Engineer: The nanobody covers a patch of the target made of loops, a short run of helix and a strand edge, with acidic and basic side chains close together. The target is a bacterial tRNA (cytidine(34)-2'-O)-methyltransferase, an enzyme that methylates the wobble nucleotide of certain tRNAs. Both chains are numbered sequentially.

Target sequence: MTAIVLRLALFQPDIPQNAGTMIRMAACLGLAVDIVEPAAFDVSDRHFRRSGMDYLERATVARHDSFRAFEEWRRAEGRRLVLAETDGDVALPDFAFRPNDIVMVGRESAGVTPEVREAAQASLHIPMRPGLRSINVALAAAMVMGEALRQTGGFPGRAEANRTDHEHAPPR

Starting nanobody: QVQLVESGGGLVQAEGSLRLSCLVSGDISNIYAMGWYRQAPGKQREFVARIASSGRTKYADSVRGRFTISKDNSKKTLYLQMGSLQPEDTAVYYCRLKSDYLYWGQGTQVTVSS

How does the starting design sit on that patch?

Analyst: CDR2 faces the target's acidic loop, Asp87 to Asp89. There the binder's Arg50 and Lys58 form salt bridges with Asp89 and Asp87, and Arg56 reaches Gly88 and His125. Tyr32 in CDR1 hydrogen-bonds to the target's Arg80 and Arg98. CDR3 runs along target residues 117 to 121, and its Asp100 pairs with Arg98. The structures are models, and every effect discussed here is calculated from interface scores; none has been measured at the bench.

Engineer: Start in CDR2 with A52L. Ala52 packs against the target's Asp89. What does a larger side chain do?

Analyst: The mutant is predicted to bind worse, so the starting design remains the current lead. The model gives no reliable position for Leu52. A plausible reason is that a bulky, nonpolar side chain suits the space beside a charged aspartate poorly.

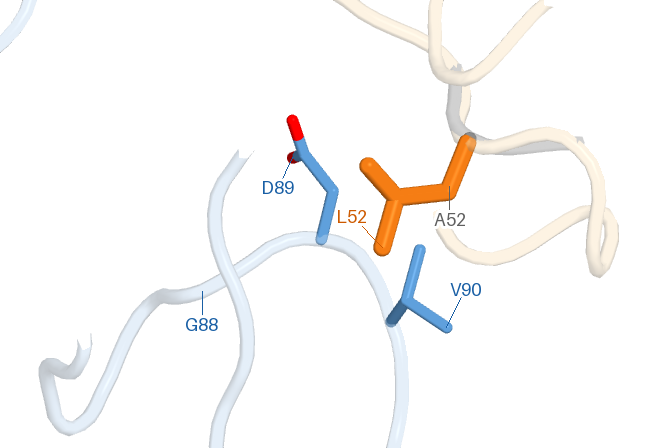
A52L, with the old side chain in gray, the new one in orange and the target's Gly88, Asp89 and Val90 in blue; the variant is laid onto the earlier design's pose. Each close-up shows one of several predicted models, with close polar atoms joined by dashes; only those that persist from model to model count as bonds in the text.

Engineer: Next, a double mutant in CDR2: R50K with S54N. Arg50 packs on Asp89 and forms a salt bridge with it, while Ser54 just grazes the same residue. Is lysine an adequate stand-in for arginine?

Analyst: Predicted binding is reduced, and neither substitution is kept. Neither new side chain is placed with confidence. Lysine keeps the positive charge, so charge alone may not be enough at position 50, but the two changes came together and the loss can't be assigned to either.

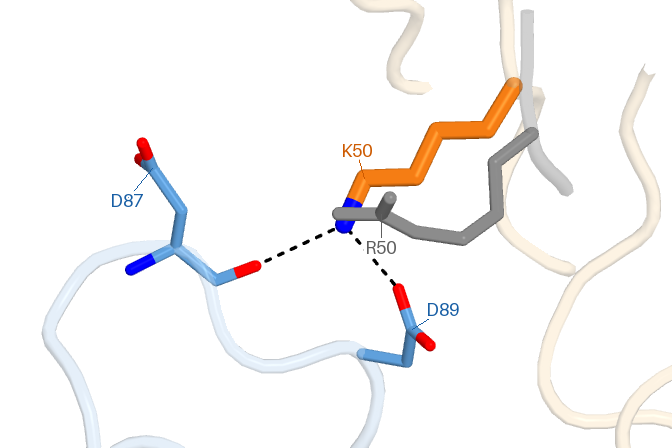
R50K beside the target's Asp87 and Asp89.

Engineer: Another pair: S54M in CDR2 and L102G in CDR3. Leu102 packs on the target's Gln121, and Ser54 is still at the fringe of Asp89.

Analyst: This mutant comes out behind in the prediction, and the current lead stands. The new residues have no dependable modelled positions. Glycine has no side chain with which to replace leucine's packing, which may contribute, though S54M could equally be involved.

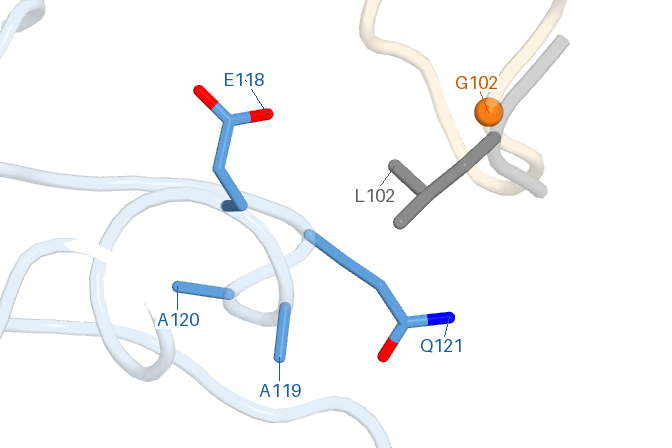
L102G near the target's Glu118, Ala119, Ala120 and Gln121.

Engineer: Now R56N alone. Arg56, in CDR2, hydrogen-bonds to the backbone of Gly88 and to His125, and also packs on His125. What happens without that long, charged side chain?

Analyst: Predicted binding is essentially unchanged, so the substitution isn't carried forward. Asn56 makes no lasting contact with the target, and the binder's Tyr37 also loses its packing on Glu118. The inference is that Arg56's visible contacts contribute little net benefit in this background.

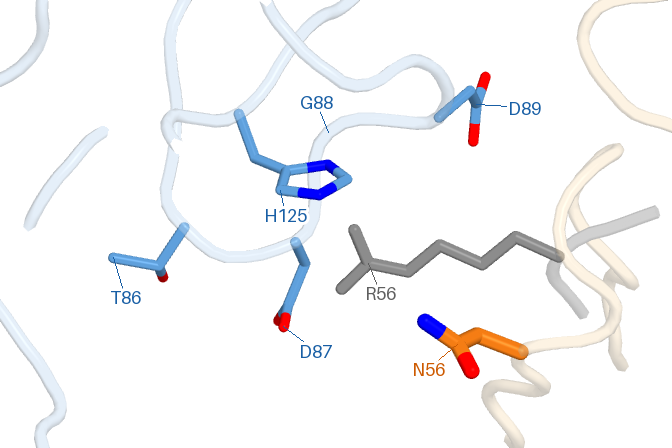
R56N, with the target's Thr86, Asp87, Gly88, Asp89 and His125.

Engineer: What about R56S, combined with N30S in CDR1? Asn30 lies at the edge of the target's Arg98, and Arg56 has the contacts just described.

Analyst: The pair is predicted to destabilize the complex, and the current lead is retained. Both serines lack a trustworthy modelled placement. Since R56N alone is nearly neutral, losing Arg56's contacts isn't a sufficient explanation, and the pair doesn't show which substitution matters.

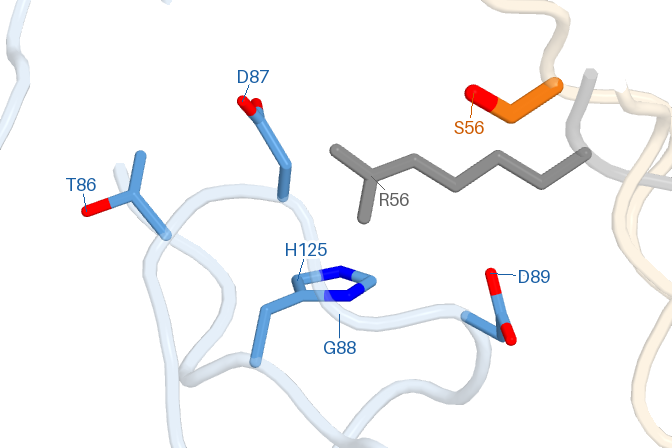
R56S, with the target's Thr86, Asp87, Gly88, Asp89 and His125.

Engineer: Move to CDR3 with Y101E. Tyr101 makes slight contact with Gln121. Does an acidic residue fit there?

Analyst: The mutant is predicted to bind better and becomes the current lead, so Glu101 is carried forward. Yet Glu101 has no stable contact with the target. The contacts don't explain the gain; they show only that the tyrosine had little direct engagement to lose.

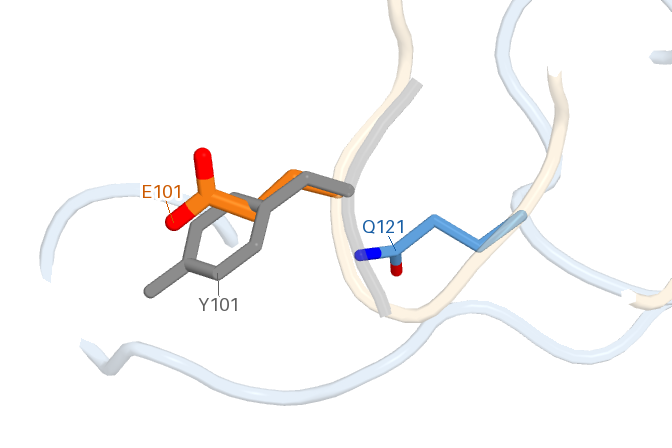
Y101E beside the target's Gln121.

Engineer: With Glu101 in place, try A52L again. Ala52 still packs on Asp89.

Analyst: It is again inferior by the score, and Ala52 stays. Leu52 can't be positioned confidently here either. The same inference holds: a small residue suits this spot near Asp89 better than a bulky nonpolar one, and the change in CDR3 doesn't alter that.

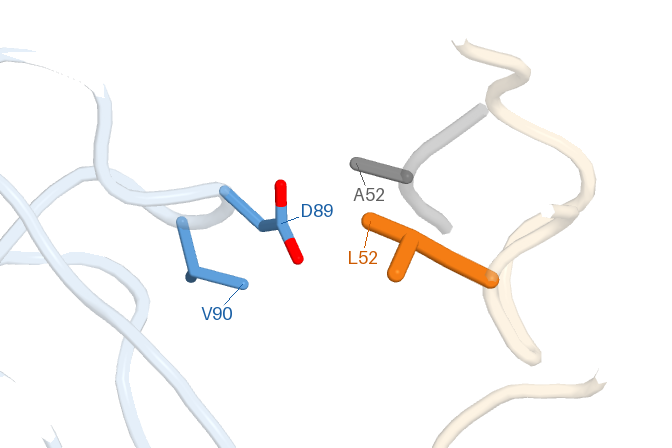
A52L in the Glu101 background, with the target's Asp89 and Val90.

Engineer: D100K reverses a charge in CDR3. Asp100 forms a salt bridge with the target's Arg98, and its own backbone hydrogen-bonds to Gln121.

Analyst: The complex is predicted to be strongly destabilized, so Asp100 is kept. Lys100 has no well-defined modelled contacts. The likely reason is electrostatic: a positive side chain would replace an attraction to Arg98 with repulsion.

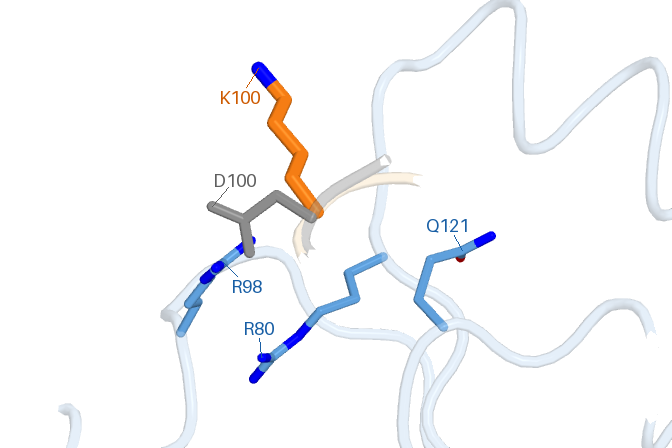
D100K near the target's Arg80, Arg98 and Gln121.

Engineer: The opposite reversal is K58E in CDR2, where Lys58 forms a salt bridge with Asp87.

Analyst: Predicted binding is much reduced, and Lys58 remains in the current lead. The model doesn't settle on a reliable pose for Glu58. Placing a negative charge against the acidic loop probably causes repulsion where the lysine is attracted.

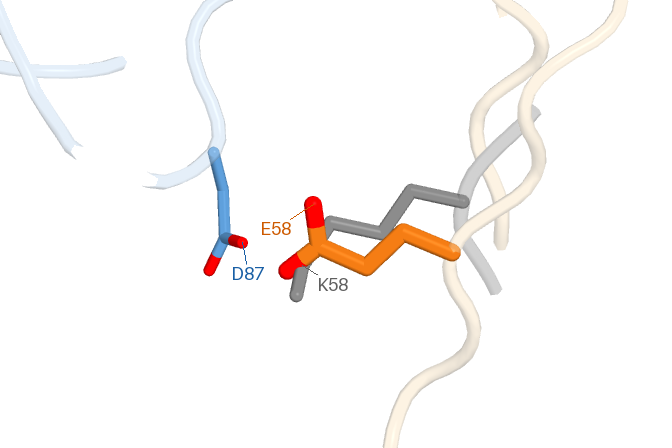
K58E beside the target's Asp87.

Engineer: Y32F is subtler, removing just a hydroxyl group in CDR1. Tyr32 hydrogen-bonds to Arg80 and Arg98 and packs on Arg80 and Ala122.

Analyst: This mutant is predicted to bind worse, so tyrosine is retained. Phe32 still packs on Arg80 and Ala122, but both hydrogen bonds are gone. That makes the lost polar contacts the likeliest reason: the aromatic ring alone doesn't do the whole job.

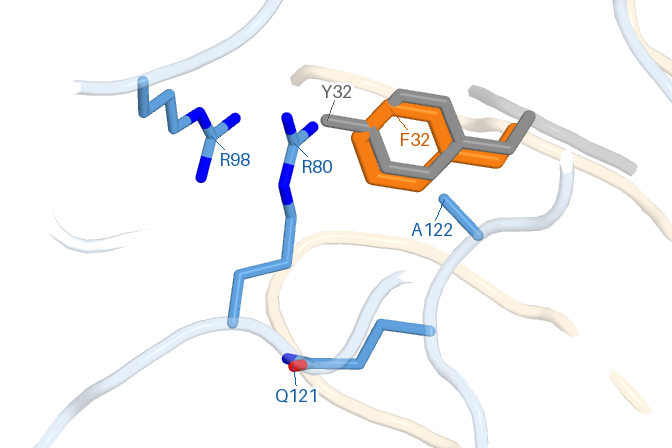
Y32F with the target's Arg80, Arg98, Gln121 and Ala122.

Engineer: Next come I28V in CDR1 and R50S in CDR2. Ile28 has no steady target contact, whereas Arg50 packs on Asp89 and forms a salt bridge with it.

Analyst: The double mutant comes out ahead in the prediction. Both substitutions enter the current lead, alongside Glu101. Val28 remains out of contact and Ser50 merely brushes Asp89. Meanwhile, Lys58 exchanges its salt bridge with Asp87 for one with Asp89 and hydrogen-bonds to Asp87's backbone. Lys58 may therefore compensate for the charge lost at position 50, but the gain belongs to the pair as tested.

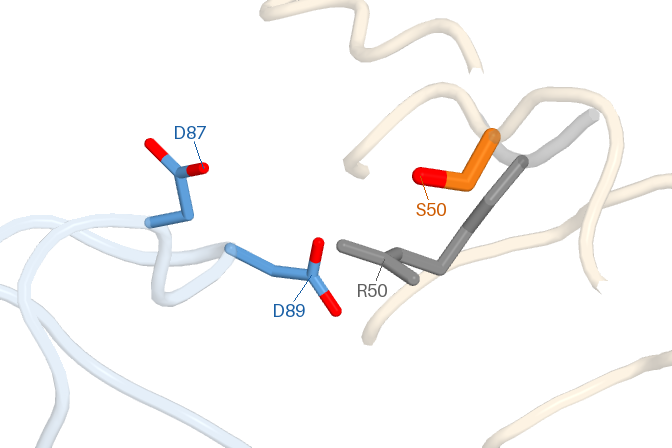
R50S with the target's Asp87 and Asp89.

Engineer: Two CDR3 changes now: R96K and D100I. Arg96 hydrogen-bonds to the backbone of Glu118; Asp100 has its salt bridge with Arg98 and backbone hydrogen bond to Gln121.

Analyst: By the score, this mutant is far inferior, and neither substitution is adopted. Both new side chains lack a confident placement. Isoleucine can't form a salt bridge with Arg98, which may be part of the problem, but the pair alone doesn't separate that from the change at position 96.

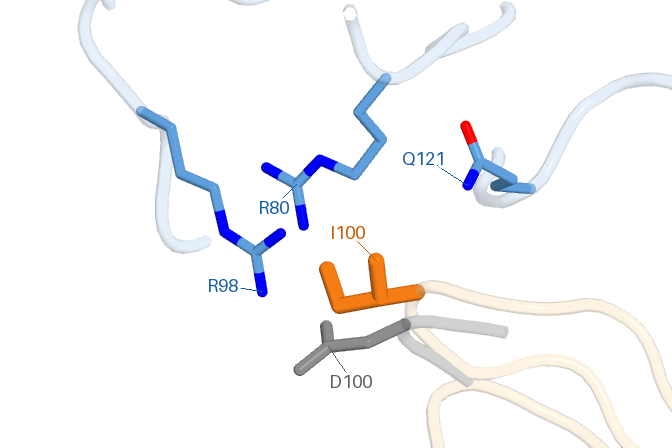
D100I near the target's Arg80, Arg98 and Gln121; the variant is laid onto the earlier design's pose.

Engineer: Return to position 50 with S50H. Ser50 is hardly in contact with Asp89. Can histidine make more of it?

Analyst: The substitution is predicted to stabilize the complex by a large margin, and His50 joins the current lead. It hydrogen-bonds to Asp89 and packs on it. Elsewhere, Tyr32 gains packing on Gln121, while Arg56 gains a salt bridge with Asp87 and a hydrogen bond to Gly88's backbone but loses its packing on His125. A polar aromatic side chain probably suits this spot because it offers both kinds of contact.

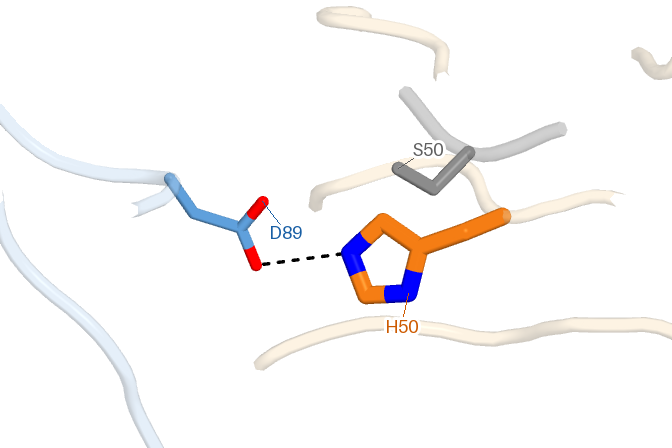
S50H beside the target's Asp89.

Engineer: Now isolate R96K. Arg96 still hydrogen-bonds to the backbone of Glu118.

Analyst: Predicted binding falls sharply, so Arg96 stays. Lys96 keeps that same hydrogen bond and the positive charge, so the listed contacts don't explain the size of the loss. The result does show that this substitution alone is heavily penalized here.

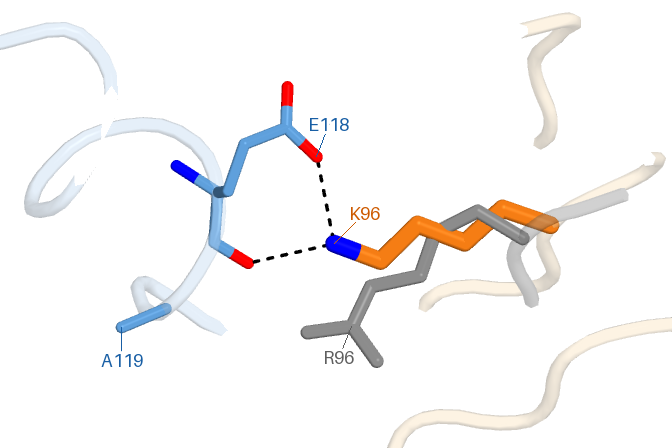
R96K near the target's Glu118 and Ala119.

Engineer: R56D is a full charge reversal. Arg56 now has a salt bridge with Asp87 and hydrogen bonds to Gly88's backbone and His125.

Analyst: Even so, predicted binding is about the same, and the current lead keeps Arg56. Asp56 has only marginal contact with Asp89. As with asparagine, losing the arginine's contacts has little net effect; the model offers no clear reason why a negative charge is tolerated beside this acidic loop.

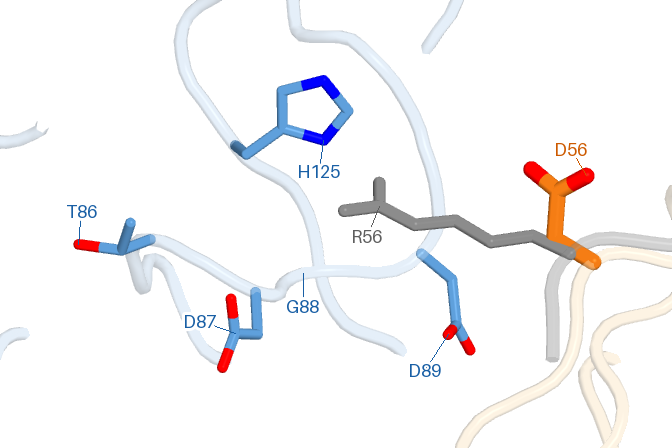
R56D, with the target's Thr86, Asp87, Gly88, Asp89 and His125.

Engineer: Last, R56Y with D100E. Arg56 has the contacts just named, and Asp100 still engages Arg98 and Gln121.

Analyst: The pair is predicted to bind worse and isn't carried forward. Tyr56 hydrogen-bonds to Asp87 and packs on Asp89, but doesn't keep the links to Gly88 and His125. Glu100 preserves both of Asp100's contacts. The contacts therefore don't identify a clear culprit, and neither substitution can be blamed alone.

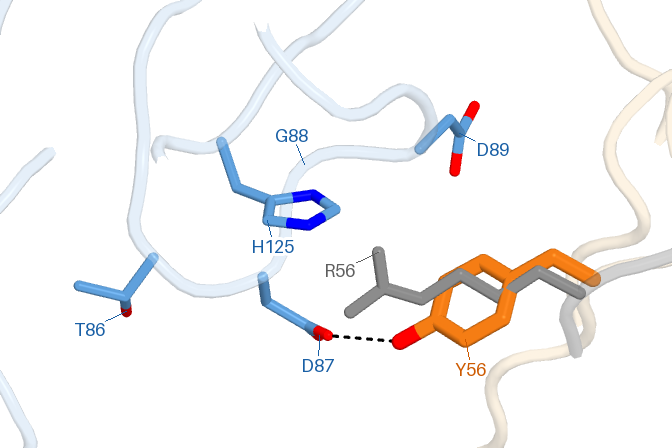
R56Y, with the target's Thr86, Asp87, Gly88, Asp89 and His125.

Engineer: Which design finishes as the overall best?

Analyst: The one carrying I28V, R50H and Y101E relative to the start, with position 50 having passed through serine. Its predicted binding is much better than the starting design's, and its interface is modelled with confidence.

Final nanobody: QVQLVESGGGLVQAEGSLRLSCLVSGDVSNIYAMGWYRQAPGKQREFVAHIASSGRTKYADSVRGRFTISKDNSKKTLYLQMGSLQPEDTAVYYCRLKSDELYWGQGTQVTVSS

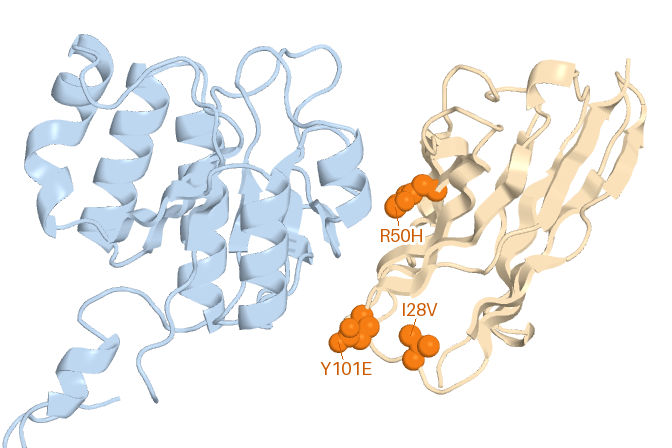
The whole final complex, with the target in pale blue, the binder in pale orange and the side chains that differ from the start as orange spheres.

Engineer: What, then, does this target want from a binder?

Analyst: The predictions favor complementary charge at two places: a positive Lys58 facing Asp87 and Asp89, and an acidic residue at position 100 facing Arg98. Reversing either charge is heavily penalized. Aspartate is the safe choice at 100, since glutamate was tested only alongside R56Y. Tyrosine suits position 32, where both its ring and its hydroxyl appear useful, and arginine should stay at 96.

Position 50 favors histidine against Asp89, while position 52 should remain small. Leu102 packs on Ala119 and Gln121 in the final model, so keeping it is reasonable, though its replacement by glycine was never tested alone. Position 56 is more permissive: asparagine and aspartate are nearly neutral, while serine and tyrosine appear only in losing pairs. Glu101 is favored without a contact to explain it. The broader lesson is that a visible contact doesn't reveal its own worth; each position needs testing by substitution.